Substitutions in an antibody Fv against glutaredoxin

The target was glutaredoxin: MDMSIEEFIANEVKSNDVVLFMKGTPQFPQCGFSGQVVQILDHLGVGYKGLNVLESAELRNGIKTFSNWPTIPQLYVKGEFVGGCDIVREMFQAGELQQLLSEKGVAVAA

The starting Fv, with its heavy chain (HC) and light chain (LC) each numbered sequentially, was: VH: QVQLVQSGAEVKKPGASVKVSCKAFGYTFTNHLIHWVRQAPGQGLEWVGWIYPKFGVTRYAQKFQGRVTMTRDTSISTAYMELSRLRSDDTAVYYCARDIGGGGTGLASWGQGTMVTVSS VL: DIQMTQSPSSVSASVGDRVTIACQASQYIEDVLNWYQQRPGKAPQLLIYAADTLHSGVPSRFSGSGSGTDFTLTINSLQPEDFATYYCQQAGESPYTFGGGTKLEIK

The two are predicted to dock like this:
Amino acid sequence: MDMSIEEFIANEVKSNDVVLFMKGTPQFPQCGFSGQVVQILDHLGVGYKGLNVLESAELRNGIKTFSNWPTIPQLYVKGEFVGGCDIVREMFQAGELQQLLSEKGVAVAA
Amino acid sequence: QVQLVQSGAEVKKPGASVKVSCKAFGYTFTNHLIHWVRQAPGQGLEWVGWIYPKFGVTRYAQKFQGRVTMTRDTSISTAYMELSRLRSDDTAVYYCARDIGGGGTGLASWGQGTMVTVSS
Amino acid sequence: DIQMTQSPSSVSASVGDRVTIACQASQYIEDVLNWYQQRPGKAPQLLIYAADTLHSGVPSRFSGSGSGTDFTLTINSLQPEDFATYYCQQAGESPYTFGGGTKLEIK
């Protein structure tokens, strides 16, 4: 099993409509920033896969290189990096996250 | 080595508009916010707004809403700030700065500043 | 908008002194507080983000502390290059407002 961390990350973001790289799990976020993104996605009823970077130093370092974004959390939609907590929060508050999800064909519950 | 290079100083009359450019080097331009911050002579720092180049999404401080427009050209890694209906109290140095993202991160890289002087 | 109140507005100190600058937010911002140094005629430079995390290349004599609404920047052994103006900034929500600044002058 010789998949590089870059290949693993690329496969995850390609094979799932919405991926959140975070500290902790969606059930037990381990930082306030990860928790805020979870709350936003849960509020919108968006299905997503949460990947806990605290379980793997290789994943934690790899995701920063993959996106060239230095912080966690990181949100991906249809394989495209959207942003971290600050971007996601600002876009949500203005209705722009909801619009992005709709434009990319991601179902939201309400 | 991140670098932001701004356009040169401008002298304008009241009622005119100014457009300041900010060319980015040394990082993936589309993945980071560009903030605009101004400083009147002898005064403190005032946040004007930001643009997220990936999507063209912007936020402006309320006092500039309706007078400021932030845009970008991703093909040349350049952000722009246009301020219209200029008045004398818009005289300031205008900085662009890169936010590296993720709550609590600061403005790690700053342009050299662009002096805009508004006088009759 | 979140207002940032910075004190003192100016301070005189000698090389080697310990200097403390305070910054207070008008509402809770957790730890989303940045500190900048600005030398005369220069752009600001990031010193500290997330209240207490030193930016890369910043000397260890600088430290930040606080959470919620009350924050402090400390310089533990003042050097000649530290005479500058210091600004705090909240980055919790737009607009990302700055404090009024603290000018640190040589005594």

All structures and binding effects described here were predicted by computation, not measured.

Round 1 combined HC W50->Y with LC Y96->A and came out far behind the starting design in the prediction. HC W50 had rested against target E90, while LC Y96 had hydrogen-bonded to it. The variant could not be placed reliably on the target, but shrinking both aromatics may have left that glutamate poorly supported.

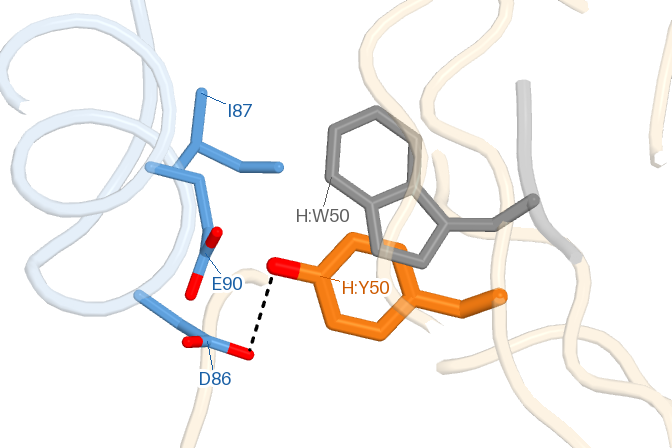
HC W50->Y near target D86, I87 and E90, with the old side chain in gray, the new one in orange and target residues in blue. Each close-up shows one of several predicted models, with close polar atoms joined by dashes; only those that persist from model to model count as bonds in the text.

In round 2, HC Y52->K and HC K54->R produced a large predicted loss. HC Y52 had hydrogen-bonded to the backbone of target V82 and touched V82 and I87, while HC K54 had bonded to the backbone of target F81. No dependable pose emerged. A charged lysine plausibly suited that nonpolar patch less than a ring did, though the arginine may also have contributed.

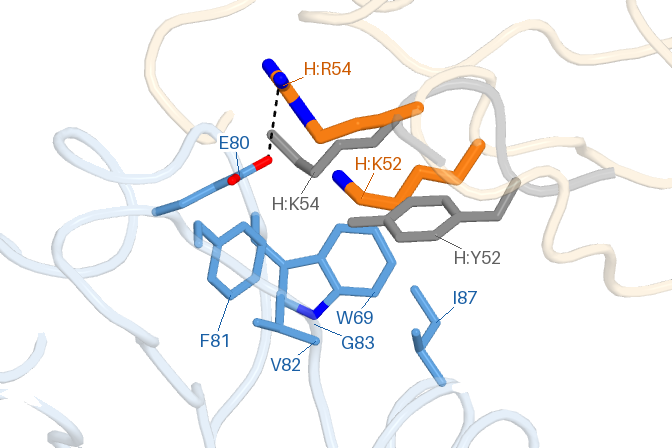
HC Y52->K and HC K54->R with target W69, E80, F81, V82, G83 and I87.

Round 3 tried HC H32->Y alone, which was predicted to destabilize the complex. The histidine had hydrogen-bonded to the backbone of target N68. The new contacts were uncertain, but tyrosine holds its polar group farther out and may have been unable to make that bond.

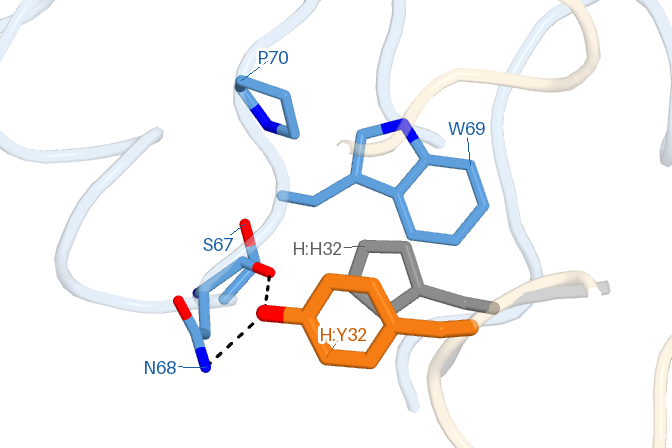
HC H32->Y beside target S67, N68, W69 and P70.

With HC T28->A and HC G101->T, the round 4 variant was expected to be a weaker binder. HC T28 had only grazed target N68, whereas the backbone of HC G101 had hydrogen-bonded to target T71. Branched threonine restricts a loop more than glycine does, a possible explanation that the uncertain pose could not confirm.

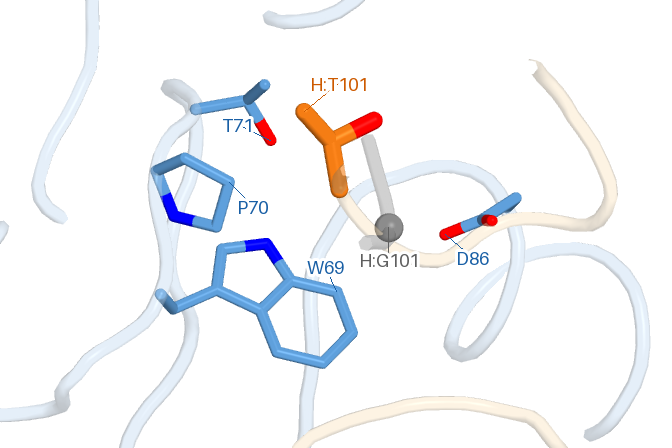
HC G101->T, laid onto the earlier design's pose, near target W69, P70, T71 and D86.

Round 5 paired HC L33->Y with LC S94->H and came out behind in the prediction. The leucine had made a nonpolar contact with target I87, and the serine's backbone had bonded to target E90. Either larger side chain might have crowded the interface, although neither could be positioned with confidence.

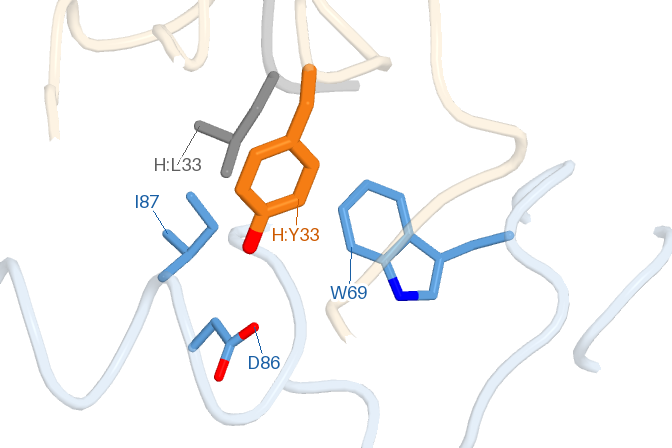
HC L33->Y with target W69, D86 and I87.

HC G101->E, the only substitution in round 6, brought a large predicted loss. No reliable pose showed what became of the backbone bond to target T71. Glutamate probably added bulk where there was little room, along with a negative charge near target D86.

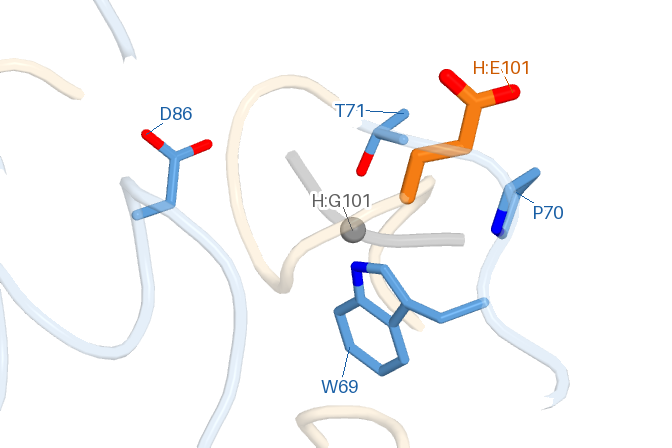
HC G101->E near target W69, P70, T71 and D86.

Round 7 introduced HC N31->Y and LC D31->V, together predicted to destabilize the complex. HC N31 had bonded to the backbone of target S67 and leaned on target F81, while LC D31 had scarcely reached target F33. Losing the asparagine's bond may have mattered, but the variant's placement was unresolved. The starting sequence remained the best design so far.

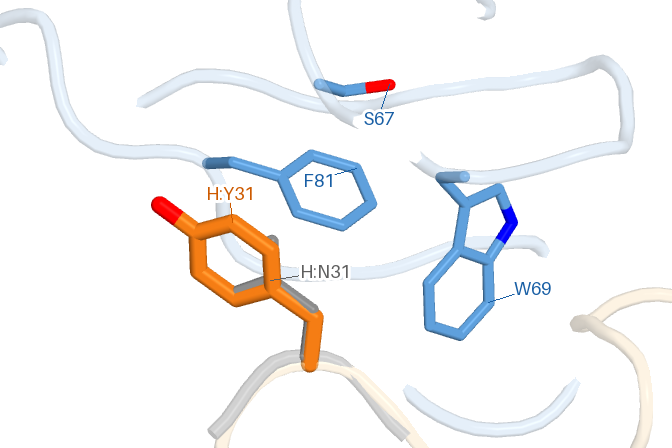
HC N31->Y beside target S67, W69 and F81.

In round 8, HC F55->Y and HC G103->D gave a predicted gain. HC F55 had lain against target E80, V82, M91 and L100. Tyrosine kept the V82 and M91 contacts and added a hydrogen bond to E80, suiting a nonpolar patch with an acidic rim.

HC G103 had only brushed target F33 and D86. The aspartate contacted target F33, G84 and C85, hydrogen-bonded to the backbone of C85 and D86, and bonded to T71 through its own backbone, although its charge sat close to that of D86. Elsewhere, HC V57 gained contact with target M91, and HC R59 lost its bond to the backbone of target E90. Neither substitution could be credited alone, and both were carried forward.

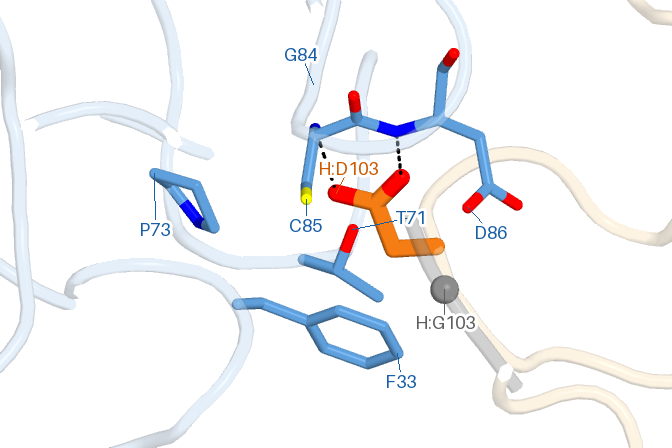
HC G103->D among target F33, T71, P73, G84, C85 and D86.

Round 9 tested HC R59->N with HC G101->M and fell far behind the new best design so far in the prediction. The arginine had formed a salt bridge with target E90, and the glycine now lightly touched target P70 and T71. There was no trustworthy pose, but a lost charge pair and a crowded loop were both plausible causes.

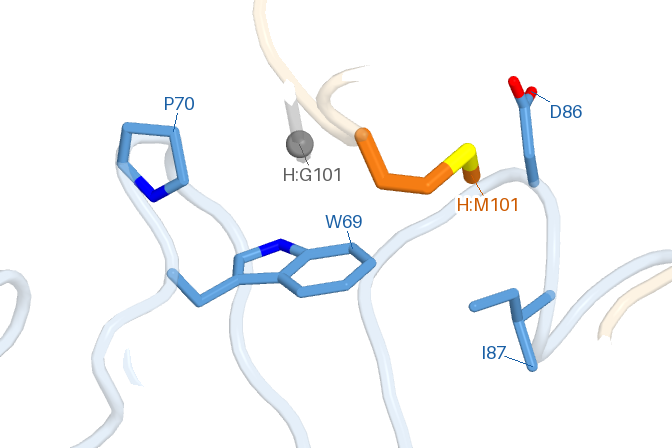
HC G101->M, laid onto the earlier design's pose, near target W69, P70, D86 and I87.

After HC W50->H in round 10, the variant was expected to be a much weaker binder. Its binding geometry was unclear, but histidine probably could not replace the broad surface that tryptophan had laid against target E90. This agreed with round 1, where the same ring had been made smaller.

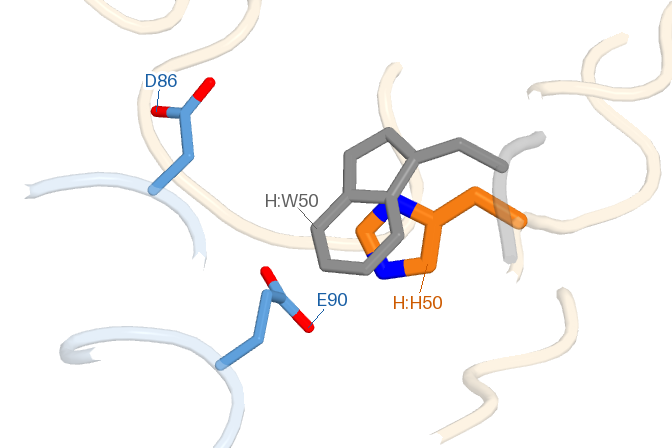
HC W50->H next to target D86 and E90.

Round 11 combined HC D99->R with LC E93->D and was predicted to stabilize the complex. HC D99 had no consistent target contact, though in the starting model it had sat near the like-charged target D86. Arginine formed a salt bridge with that residue. LC position 93 made no steady contact before or after, so the charge reversal was the likelier cause, although it was never tested alone. Both substitutions were kept.

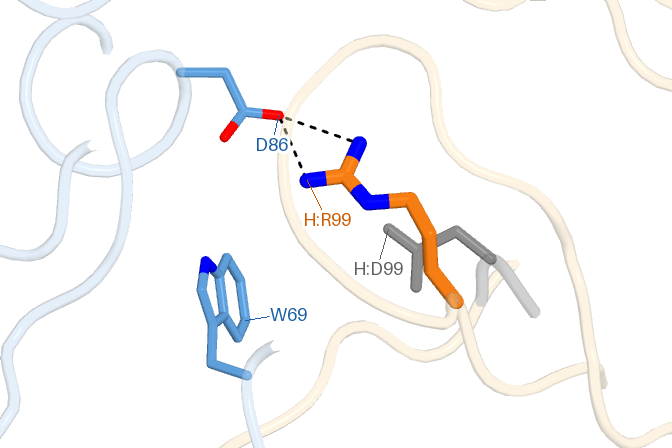
HC D99->R with target W69 and D86.

In round 12, HC G102->A led to a predicted loss. The glycine's backbone had hydrogen-bonded to target T71, whereas alanine lacked that bond and pressed against target W69 and G84. Even one methyl group apparently shifted the loop enough to cost more than the new contacts returned.

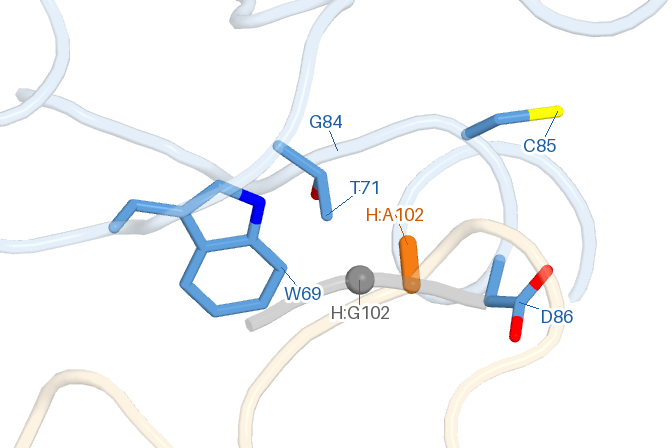
HC G102->A among target W69, T71, G84, C85 and D86.

Round 13, with HC H32->T and HC Y55->N, came out behind in the prediction. Threonine lost the bond to the backbone of target N68. Asparagine gave up the tyrosine's bond to target E80 and its packing against V82, M91 and L100, merely skimming I87 and M91. HC Y52 also lost its bond to target V82. Both replacements seemed too short to reach the old partners.

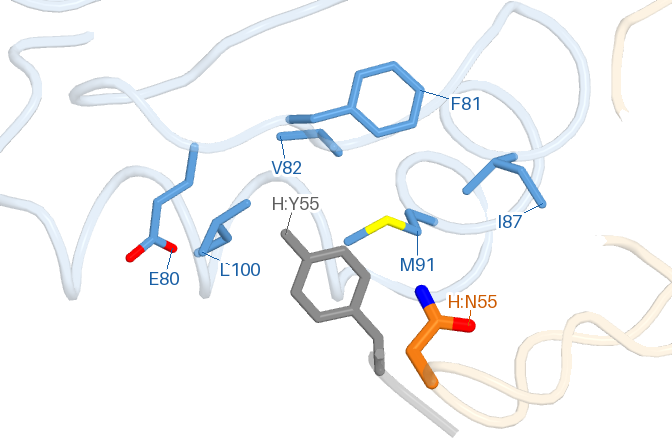
HC Y55->N near target E80, F81, V82, I87, M91 and L100.

Round 14 made the single substitution HC D103->N, which came out ahead in the prediction. By then the aspartate touched target F33 and D86, bonded to the D86 backbone and formed a salt bridge with target R89, while still sitting near the negative charge of D86. Asparagine kept only the packing against D86. Meanwhile, HC R59 regained its bond to the backbone of target E90 and its salt bridge with target E96. Relief of repulsion, perhaps helped by those recovered contacts, seemed to outweigh the losses, and the substitution was retained.

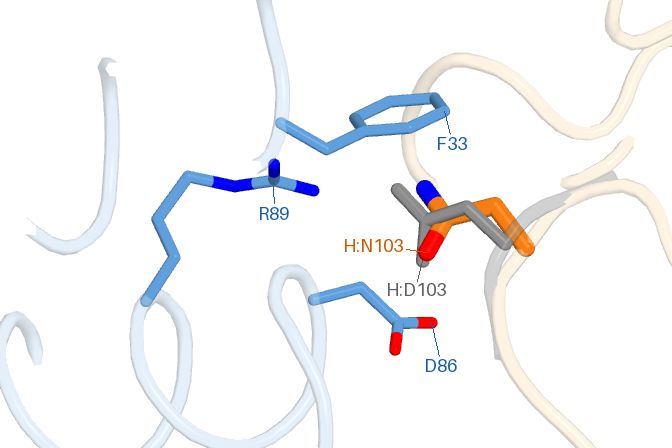
HC D103->N beside target F33, D86 and R89.

In round 15, HC Y52->R and HC G101->N were predicted to destabilize the complex greatly. The tyrosine had bonded to the backbone of target V82 and rested on target I87, while the glycine had lightly touched target W69, P70 and T71. Without a credible pose the cause stayed open, but the result matched earlier losses involving these positions.

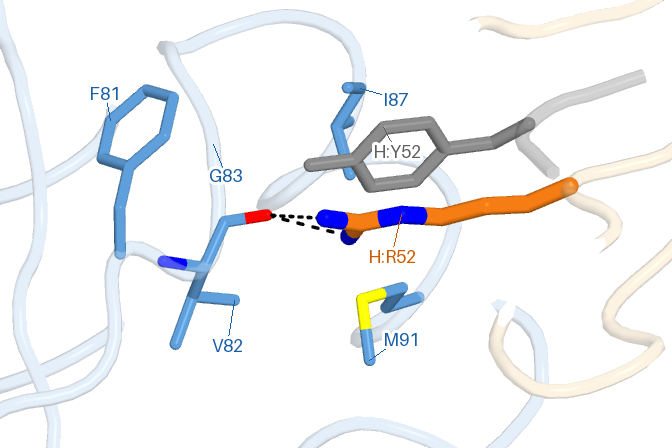
HC Y52->R with target F81, V82, G83, I87 and M91.

The best design overall came from round 14 and carried HC F55->Y, HC D99->R, HC G103->N and LC E93->D. It was expected to be a much stronger binder than the start, with moderate confidence in its modelled interface.

Its sequence was: VH: QVQLVQSGAEVKKPGASVKVSCKAFGYTFTNHLIHWVRQAPGQGLEWVGWIYPKYGVTRYAQKFQGRVTMTRDTSISTAYMELSRLRSDDTAVYYCARRIGGNGTGLASWGQGTMVTVSS VL: DIQMTQSPSSVSASVGDRVTIACQASQYIEDVLNWYQQRPGKAPQLLIYAADTLHSGVPSRFSGSGSGTDFTLTINSLQPEDFATYYCQQAGDSPYTFGGGTKLEIK

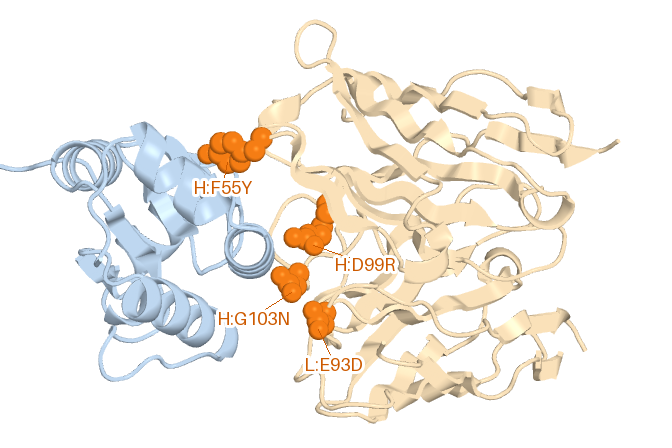
The whole final complex, with the target in pale blue, the binder in pale orange and side chains that differ from the start as orange spheres.

Against this target, the predictions favored positive charge facing the acidic helical residues, with HC R99 paired to target D86 and HC R59 to target E90 and E96. Beside target D86, neutral asparagine at HC 103 was preferred to aspartate despite making fewer contacts. The value of LC D93 was unsettled, since in the final model it paired with target R89 but also lay near the like-charged target E90.

The favored design also relied on rings: HC W50 against target E90, HC Y52 on target I87 and the V82 backbone, HC Y55 spanning target E80, V82, M91 and L100, and HC H32 reaching the backbone of target N68. Near target T71, glycine at HC 101 and 102 fared better than every variant that replaced it. The predictions argued against shrinking these rings, adding bulk at those glycines or placing negative charge beside target D86.